# Nanobody mutants against the arabinose operon regulatory protein of Erwiniaceae

Target sequence: MALSIVDWNSRNHIECSHLTASNAAFPLHTHEEYVISANLSGIETLTLHQQTLSVHAGDITIYNPATLQSSQFGSDPVEFFSVHLPPQVFADLTDRSQPILREGVLRDPALFAAICGYVLSPDEEQIQQQNLLWLTSQLLKQSRVSETAAAPATIGRALECMRDNLTMKLTLDELAAAAGLSKYHFVRQFRQQIGIAPLQYHMQLRLLAARNLLRHQHSTLDVAHQLGFYDQSHFINSFRKMMGITPHHYLRMVSR

Starting nanobody, numbered sequentially along the chain: QVQLVETGGGLVQPGGSLRLSCTASGFTYDIFLSRWVRQAPGKGLEWLSGILGDGGGTTYADSVKGRFTISRDNAKNTLYLQMNSLQPDDTAVYFCAALVIEKDESSGEDDIYDYWGQGTQVTVSS

Co-folded model of the target and the binder:
Amino acid sequence: MALSIVDWNSRNHIECSHLTASNAAFPLHTHEEYVISANLSGIETLTLHQQTLSVHAGDITIYNPATLQSSQFGSDPVEFFSVHLPPQVFADLTDRSQPILREGVLRDPALFAAICGYVLSPDEEQIQQQNLLWLTSQLLKQSRVSETAAAPATIGRALECMRDNLTMKLTLDELAAAAGLSKYHFVRQFRQQIGIAPLQYHMQLRLLAARNLLRHQHSTLDVAHQLGFYDQSHFINSFRKMMGITPHHYLRMVSR
Amino acid sequence: QVQLVETGGGLVQPGGSLRLSCTASGFTYDIFLSRWVRQAPGKGLEWLSGILGDGGGTTYADSVKGRFTISRDNAKNTLYLQMNSLQPDDTAVYFCAALVIEKDESSGEDDIYDYWGQGTQVTVSS
């Protein structure tokens, strides 16, 4: 399996990366940010909403926060740019606080150019801000009228409970109570709407929080302890399964 | 017909310099992103450097940062790669590639196309 980072940087808490991948796969996982990518060359296969999609050169992928995603890369190398936008970026720069964007594989040359332009911005604050404003304006053209904002409130309450309790395990009883459902109905409804089991989803949220702590220079031992993992080995294995690389490797990349 | 042609490759001693050129022809639209990519014997493609068509940004892979410089001459439709302090590990076929936004004839809407040159050989050896 080979995932290579050609370049990585962070600008005002926005991660930009230039990646190559071959003979690799990422299982279903989620992000706290909008994940927006531009494919420069090669073909990626992804799973979104239980559908398999192909991503070709010139295509864009968009994932809203918390959307489950997976990717597969064959023997031919894929090169792409990726931007992880915290939801706060829209609230800070626009009159939309957390827009729901059209997800999936899109063909939009203006948005593709905006992604590339932002990732390739020189190290100059005014140009980076200008290009970010343009990128967010192009992304808002993909904003959906609120049909997906009406996600069932019952599952929404369980998701809030998960986000409020990242440092500990939660029981199915606690999550079902937050949703106002029996455990049986909660597990069925959650899997139907989210696509994976509730406790697996909560683990992924905790691993996303671990990524943030690593970006702030916490050691892997400290992160495992702060997030209530059984031990460091359990944390490292769980993180690698979700992120495709070890916490140590990730820490080295973000320290550059 | 869209064509990219690389020139300037050749044999050079360790520590030496070369300047690669990539001349674009047959475009009716602006090149949006130009880049240099190399392939060493028995290895995959390695992105080296990229530059936006308006000159708004450049990037370099860590392996060449400080030694290589990408530039464009828009009047000549030519992309350059100045390569200094060459080492034997820089031996490869060097390609230029261009992402172009142009109007698709069947739909009348803009689309993105990726064009590649045939490559030029660079050999660093005593």

Nothing here has been measured: every structure and every change in binding is a model's prediction.

## 1. L52S

The starting design is the first incumbent, or best design so far. Its CDR2 residue L52 rests against target L120. Is L52S likely to strengthen binding?

Prediction: No, it probably weakens it greatly, and L52 stays. The mutant cannot be placed reliably on the target, so its contacts are unknown. Small, polar serine presumably cannot replace leucine's hydrophobic packing.

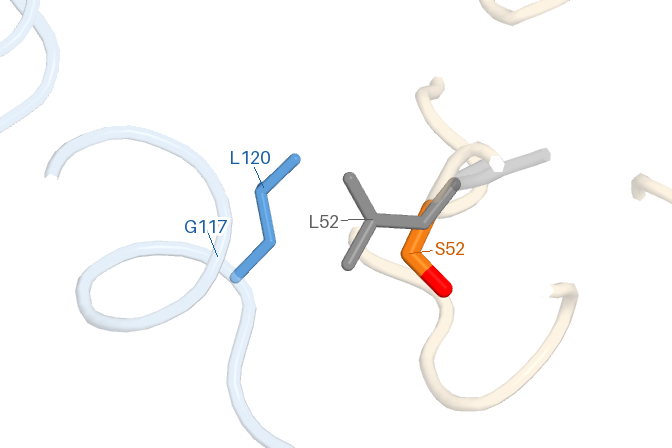
L52S overlaid on the earlier pose, with the old side chain gray, the new one orange, and target G117 and L120 blue. Throughout, dashed lines are the polar contacts of just the one model drawn; the text follows the consensus of the predictions, so the two can differ.

## 2. D114N

Binder D114, in CDR3, only grazes target L40 and S41. Does D114N favour or disfavour binding?

Prediction: It favours binding, and the mutant becomes the incumbent. N114 forms a hydrogen bond to the backbone of target L40. Unlike aspartate, asparagine is neutral and can donate a hydrogen bond, which may suit this strand.

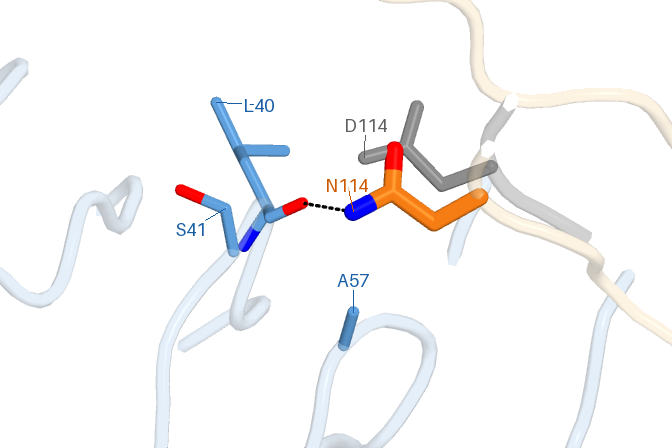
D114N with target L40, S41 and A57.

## 3. F32L

In CDR1, F32 lies against the target helix at F112, A113 and C116. What is the net effect of F32L?

Prediction: A net gain in binding, and the mutation is kept. L32 holds target F112 and A113, while binder L52 gains contact with target C116 and G117. The smaller side chain may let the neighbouring loop settle against the helix.

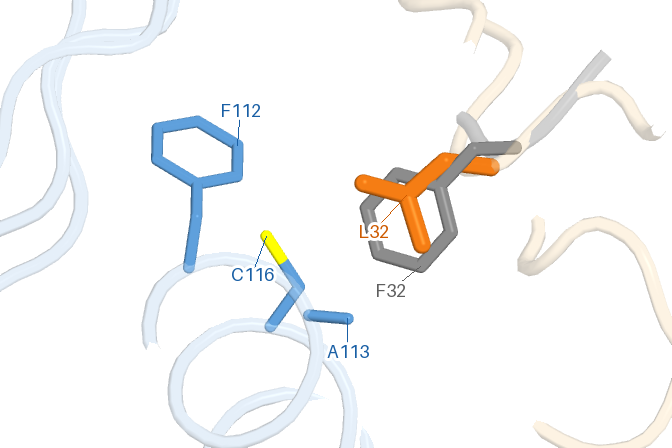
F32L with target F112, A113 and C116.

## 4. L32M

Binder L32 now touches target F112 and A113. Which direction does binding move with L32M?

Prediction: Downward, so leucine remains. Methionine keeps both contacts and adds target C116, while binder I101 meets target P109. Phenylalanine and methionine both reach C116 and both trail leucine, suggesting that a shorter side chain fits better.

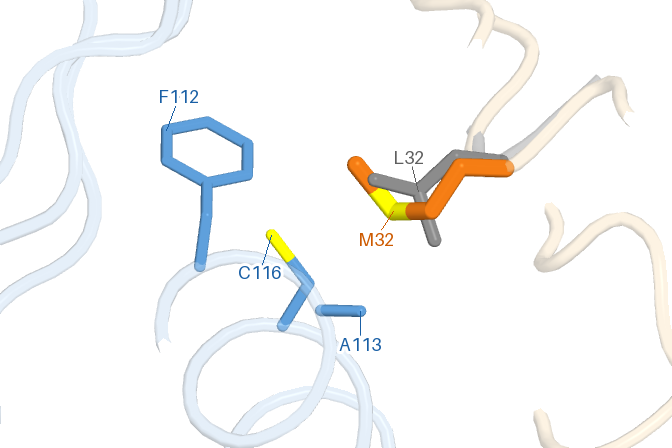
L32M with target F112, A113 and C116.

## 5. L33M

The incumbent's L33, in CDR1, sits against target strand residues L40 and F81. Is L33M a good or bad idea for binding?

Prediction: A bad idea; binding drops sharply, and L33 stays. Methionine retains both partners and also reaches target L120, so the contacts do not explain the loss. Its flexible chain may cost more to hold in place than branched leucine.

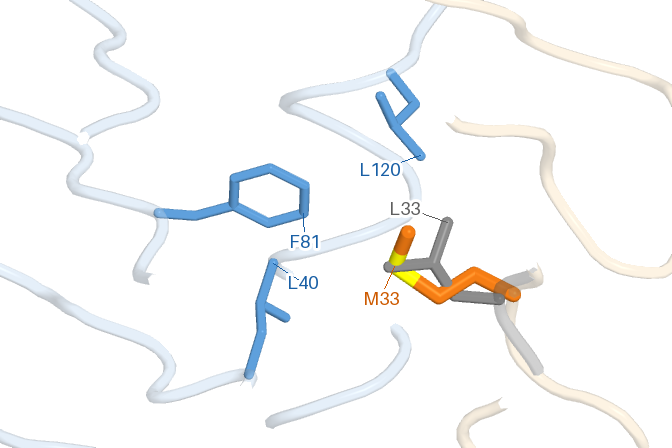
L33M with target L40, F81 and L120.

## 6. L99F+D110E

In CDR3, L99 contacts target L40 and F112, while D110 skims target P109. Does L99F+D110E damage binding?

Prediction: It does; binding suffers, and neither mutation is kept. Both positions retain their partners, but binder R35 loses its salt bridge to target E79, and binder L52 and I112 leave target G117 and G58, respectively. The bulkier ring might shift the interface, though its effect cannot be separated from that of D110E.

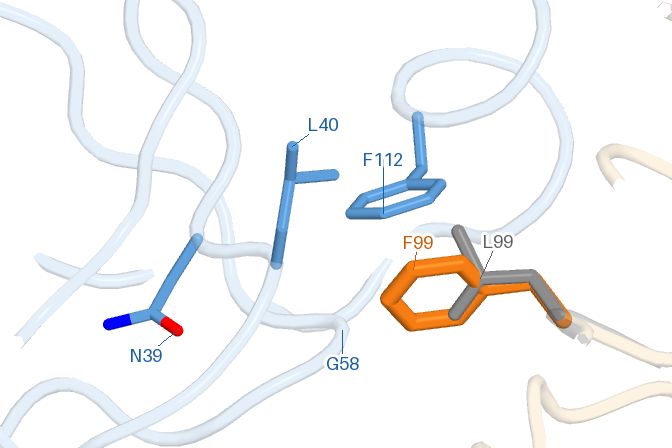
L99F with target N39, L40, G58 and F112, the old binder overlaid on the new pose.

## 7. D111W+I112F

CDR3 residue D111 forms a salt bridge with target R107. Its neighbour I112 nestles against target G58, P109 and F112 and makes a backbone hydrogen bond to R107. Is D111W+I112F likely to strengthen binding?

Prediction: No, it probably weakens it severely, and the incumbent stands. W111 only brushes target R107. The new phenylalanine contacts target A57, G58, R107, P109 and F112 but lacks the hydrogen bond, and binder D110 settles against target P109. Two large rings may crowd the loop, but neither can be blamed alone.

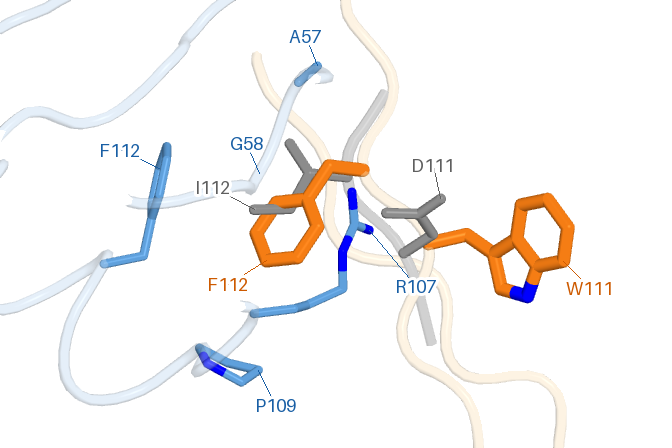
D111W+I112F with target A57, G58, R107, P109 and F112, the old binder overlaid on the new pose.

## 8. G56I+Y113K

G56 in CDR2 scarcely reaches target P122, and Y113 in CDR3 has no lasting target contact. Does G56I+Y113K favour or disfavour binding?

Prediction: It favours binding, and both mutations join the incumbent. I56 still only grazes target P122, and K113 finds no stable partner. The contacts do not explain the gain, and either mutation or both could be responsible.

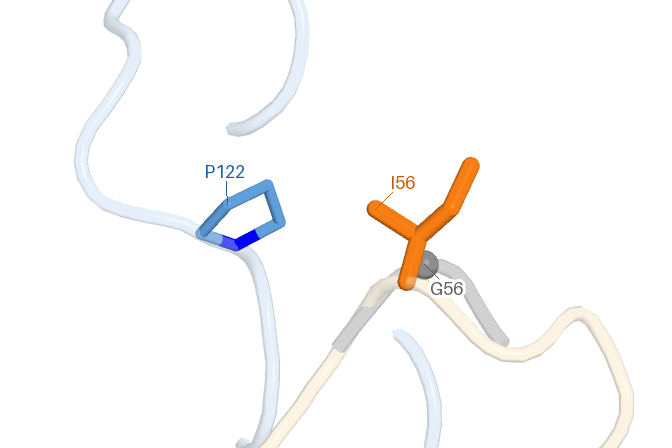
G56I with target P122.

## 9. D111Y

Binder D111 still pairs with the positive charge of target R107. What is the net effect of D111Y?

Prediction: Essentially no net effect, so D111 stays. Tyrosine lightly touches target P109, and both the salt bridge and binder I112's backbone hydrogen bond to R107 disappear. These links appear dispensable, so their loss alone is unlikely to explain mutant 7.

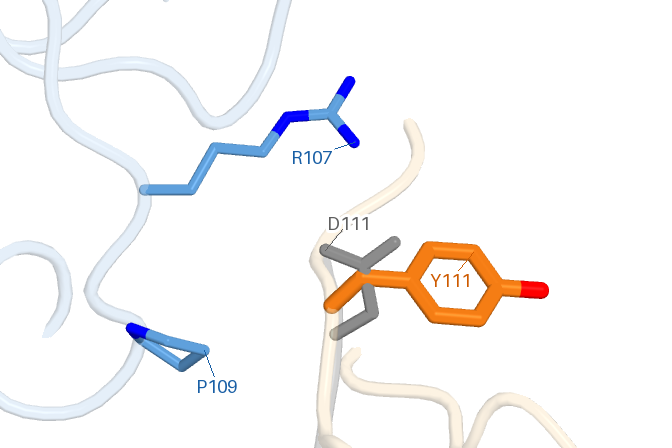
D111Y with target R107 and P109.

## 10. I112V

Binder I112 sits against target G58, P109 and F112, with a backbone hydrogen bond to R107. Which direction does binding move with I112V?

Prediction: Nowhere; it stays about flat, and the incumbent is unchanged. Valine preserves all these contacts. It branches at the beta carbon as isoleucine does, which may be enough to fit this patch.

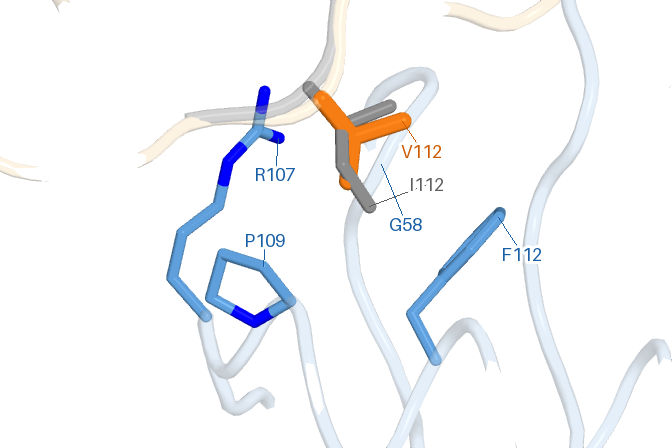
I112V with target G58, R107, P109 and F112.

## 11. L52D

Binder L52 covers C116, G117 and L120 on the target helix. Is L52D a good or bad idea for binding?

Prediction: A bad idea; binding falls steeply, and L52 is retained. Aspartate keeps only target L120. Binder T59 leaves L120 and switches its hydrogen bond from target D7 to H18, while binder Y60 gains a backbone hydrogen bond to D7. Together with L52S, this suggests that the helix needs a sizeable hydrophobic partner.

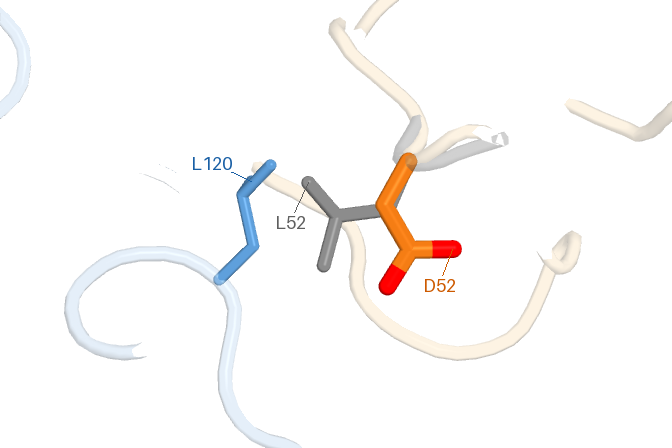
L52D with target L120, the old binder overlaid on the new pose.

## 12. D30E

D30, in CDR1, makes no persistent contact with the target. Does D30E damage binding?

Prediction: It doesn't; binding is about stable, and the incumbent keeps D30. Glutamate also finds no regular partner, so lengthening the side chain at the same charge probably matters little.

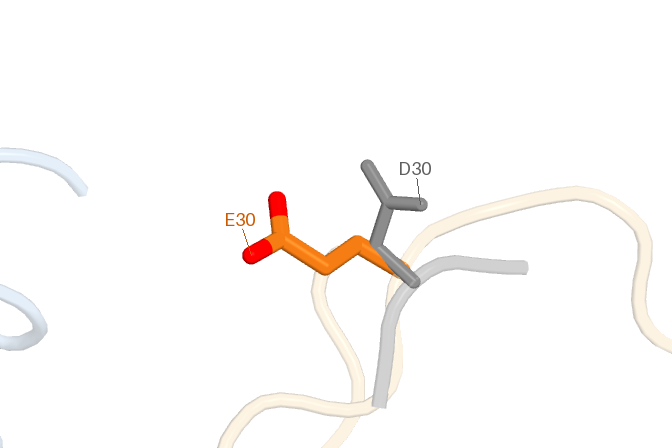
D30E, the old binder overlaid on the new pose, with no target residue near enough to draw.

## 13. I51L+I112L

I51 in CDR2 brushes target L120. I112 in CDR3 contacts target G58, P109 and F112 and has a backbone hydrogen bond to R107. Is I51L+I112L likely to strengthen binding?

Prediction: No, it probably weakens it greatly, and both mutations are dropped. L112 keeps isoleucine's contacts, while L51 has no stable ones. Elsewhere, binder L52 loses target G117 and binder L99 loses target L40. Moving the side-chain branch at either position may disturb how the loops sit.

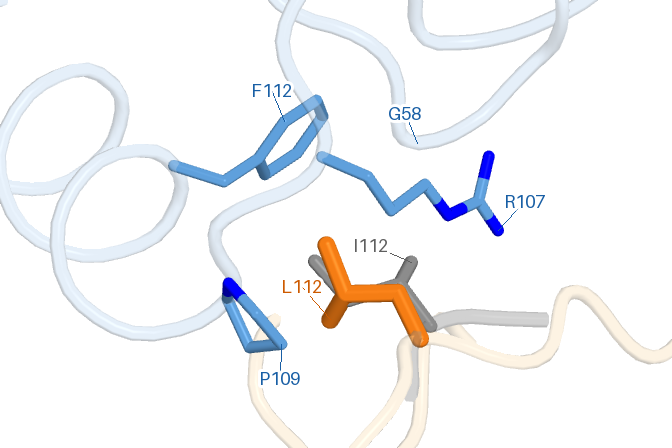
I112L with target G58, R107, P109 and F112.

## 14. G57A

Binder G57, in CDR2, makes only glancing contact with target L120. Does G57A favour or disfavour binding?

Prediction: It strongly disfavours binding, so glycine stays. Alanine presses against target L120, but binder L52 loses target G117. The added methyl may wedge the loop away from the helix or restrict a backbone shape that glycine allows.

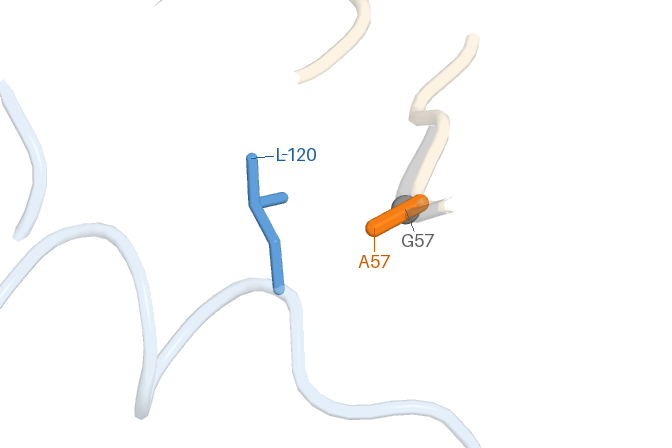
G57A with target L120, the old binder overlaid on the new pose.

## The best design and what the target wants

Mutant 8, carrying F32L+G56I+Y113K+D114N, is the best overall. It is predicted to bind far better than the start, with a confidently modelled interface.

Its sequence: QVQLVETGGGLVQPGGSLRLSCTASGFTYDILLSRWVRQAPGKGLEWLSGILGDGIGTTYADSVKGRFTISRDNAKNTLYLQMNSLQPDDTAVYFCAALVIEKDESSGEDDIKNYWGQGTQVTVSS

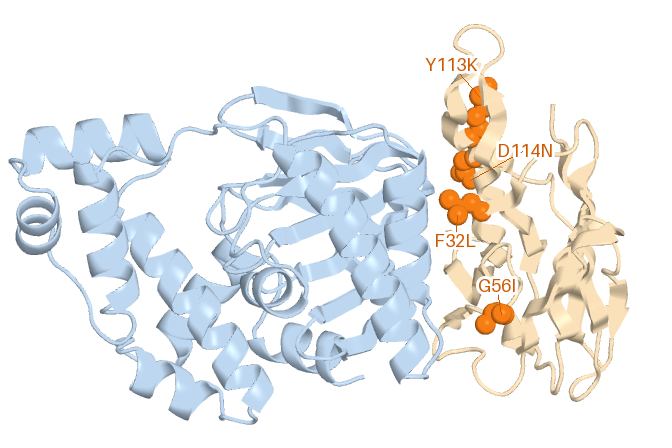
The final complex, with the target pale blue, the binder pale orange and side chains that differ from the start as orange spheres.

The predictions favour a core of binder leucines: L32 and L52 against the target helix from F112 to L120, L33 on target L40 and F81, and L99 on target L40 and F112. Beside this core, they favour glycine at binder position 57, isoleucine or valine at 112, and asparagine at 114 to bond with the target backbone. Binder I56 and K113 are supported only as a pair.

Around these, binder R35 and W47 engage target E79, and binder T59 and K65 engage target D7, though none is varied here. Binder D111's salt bridge appears optional.

The predictions argue against small polar or acidic residues at binder position 52, methionine at 32 or 33, and phenylalanine at 32. Aromatic rings at 99 or 112 and leucine at 51 or 112 are suspect, but appear only in double mutants. Side-chain fit seems to matter more to this target than extra contacts.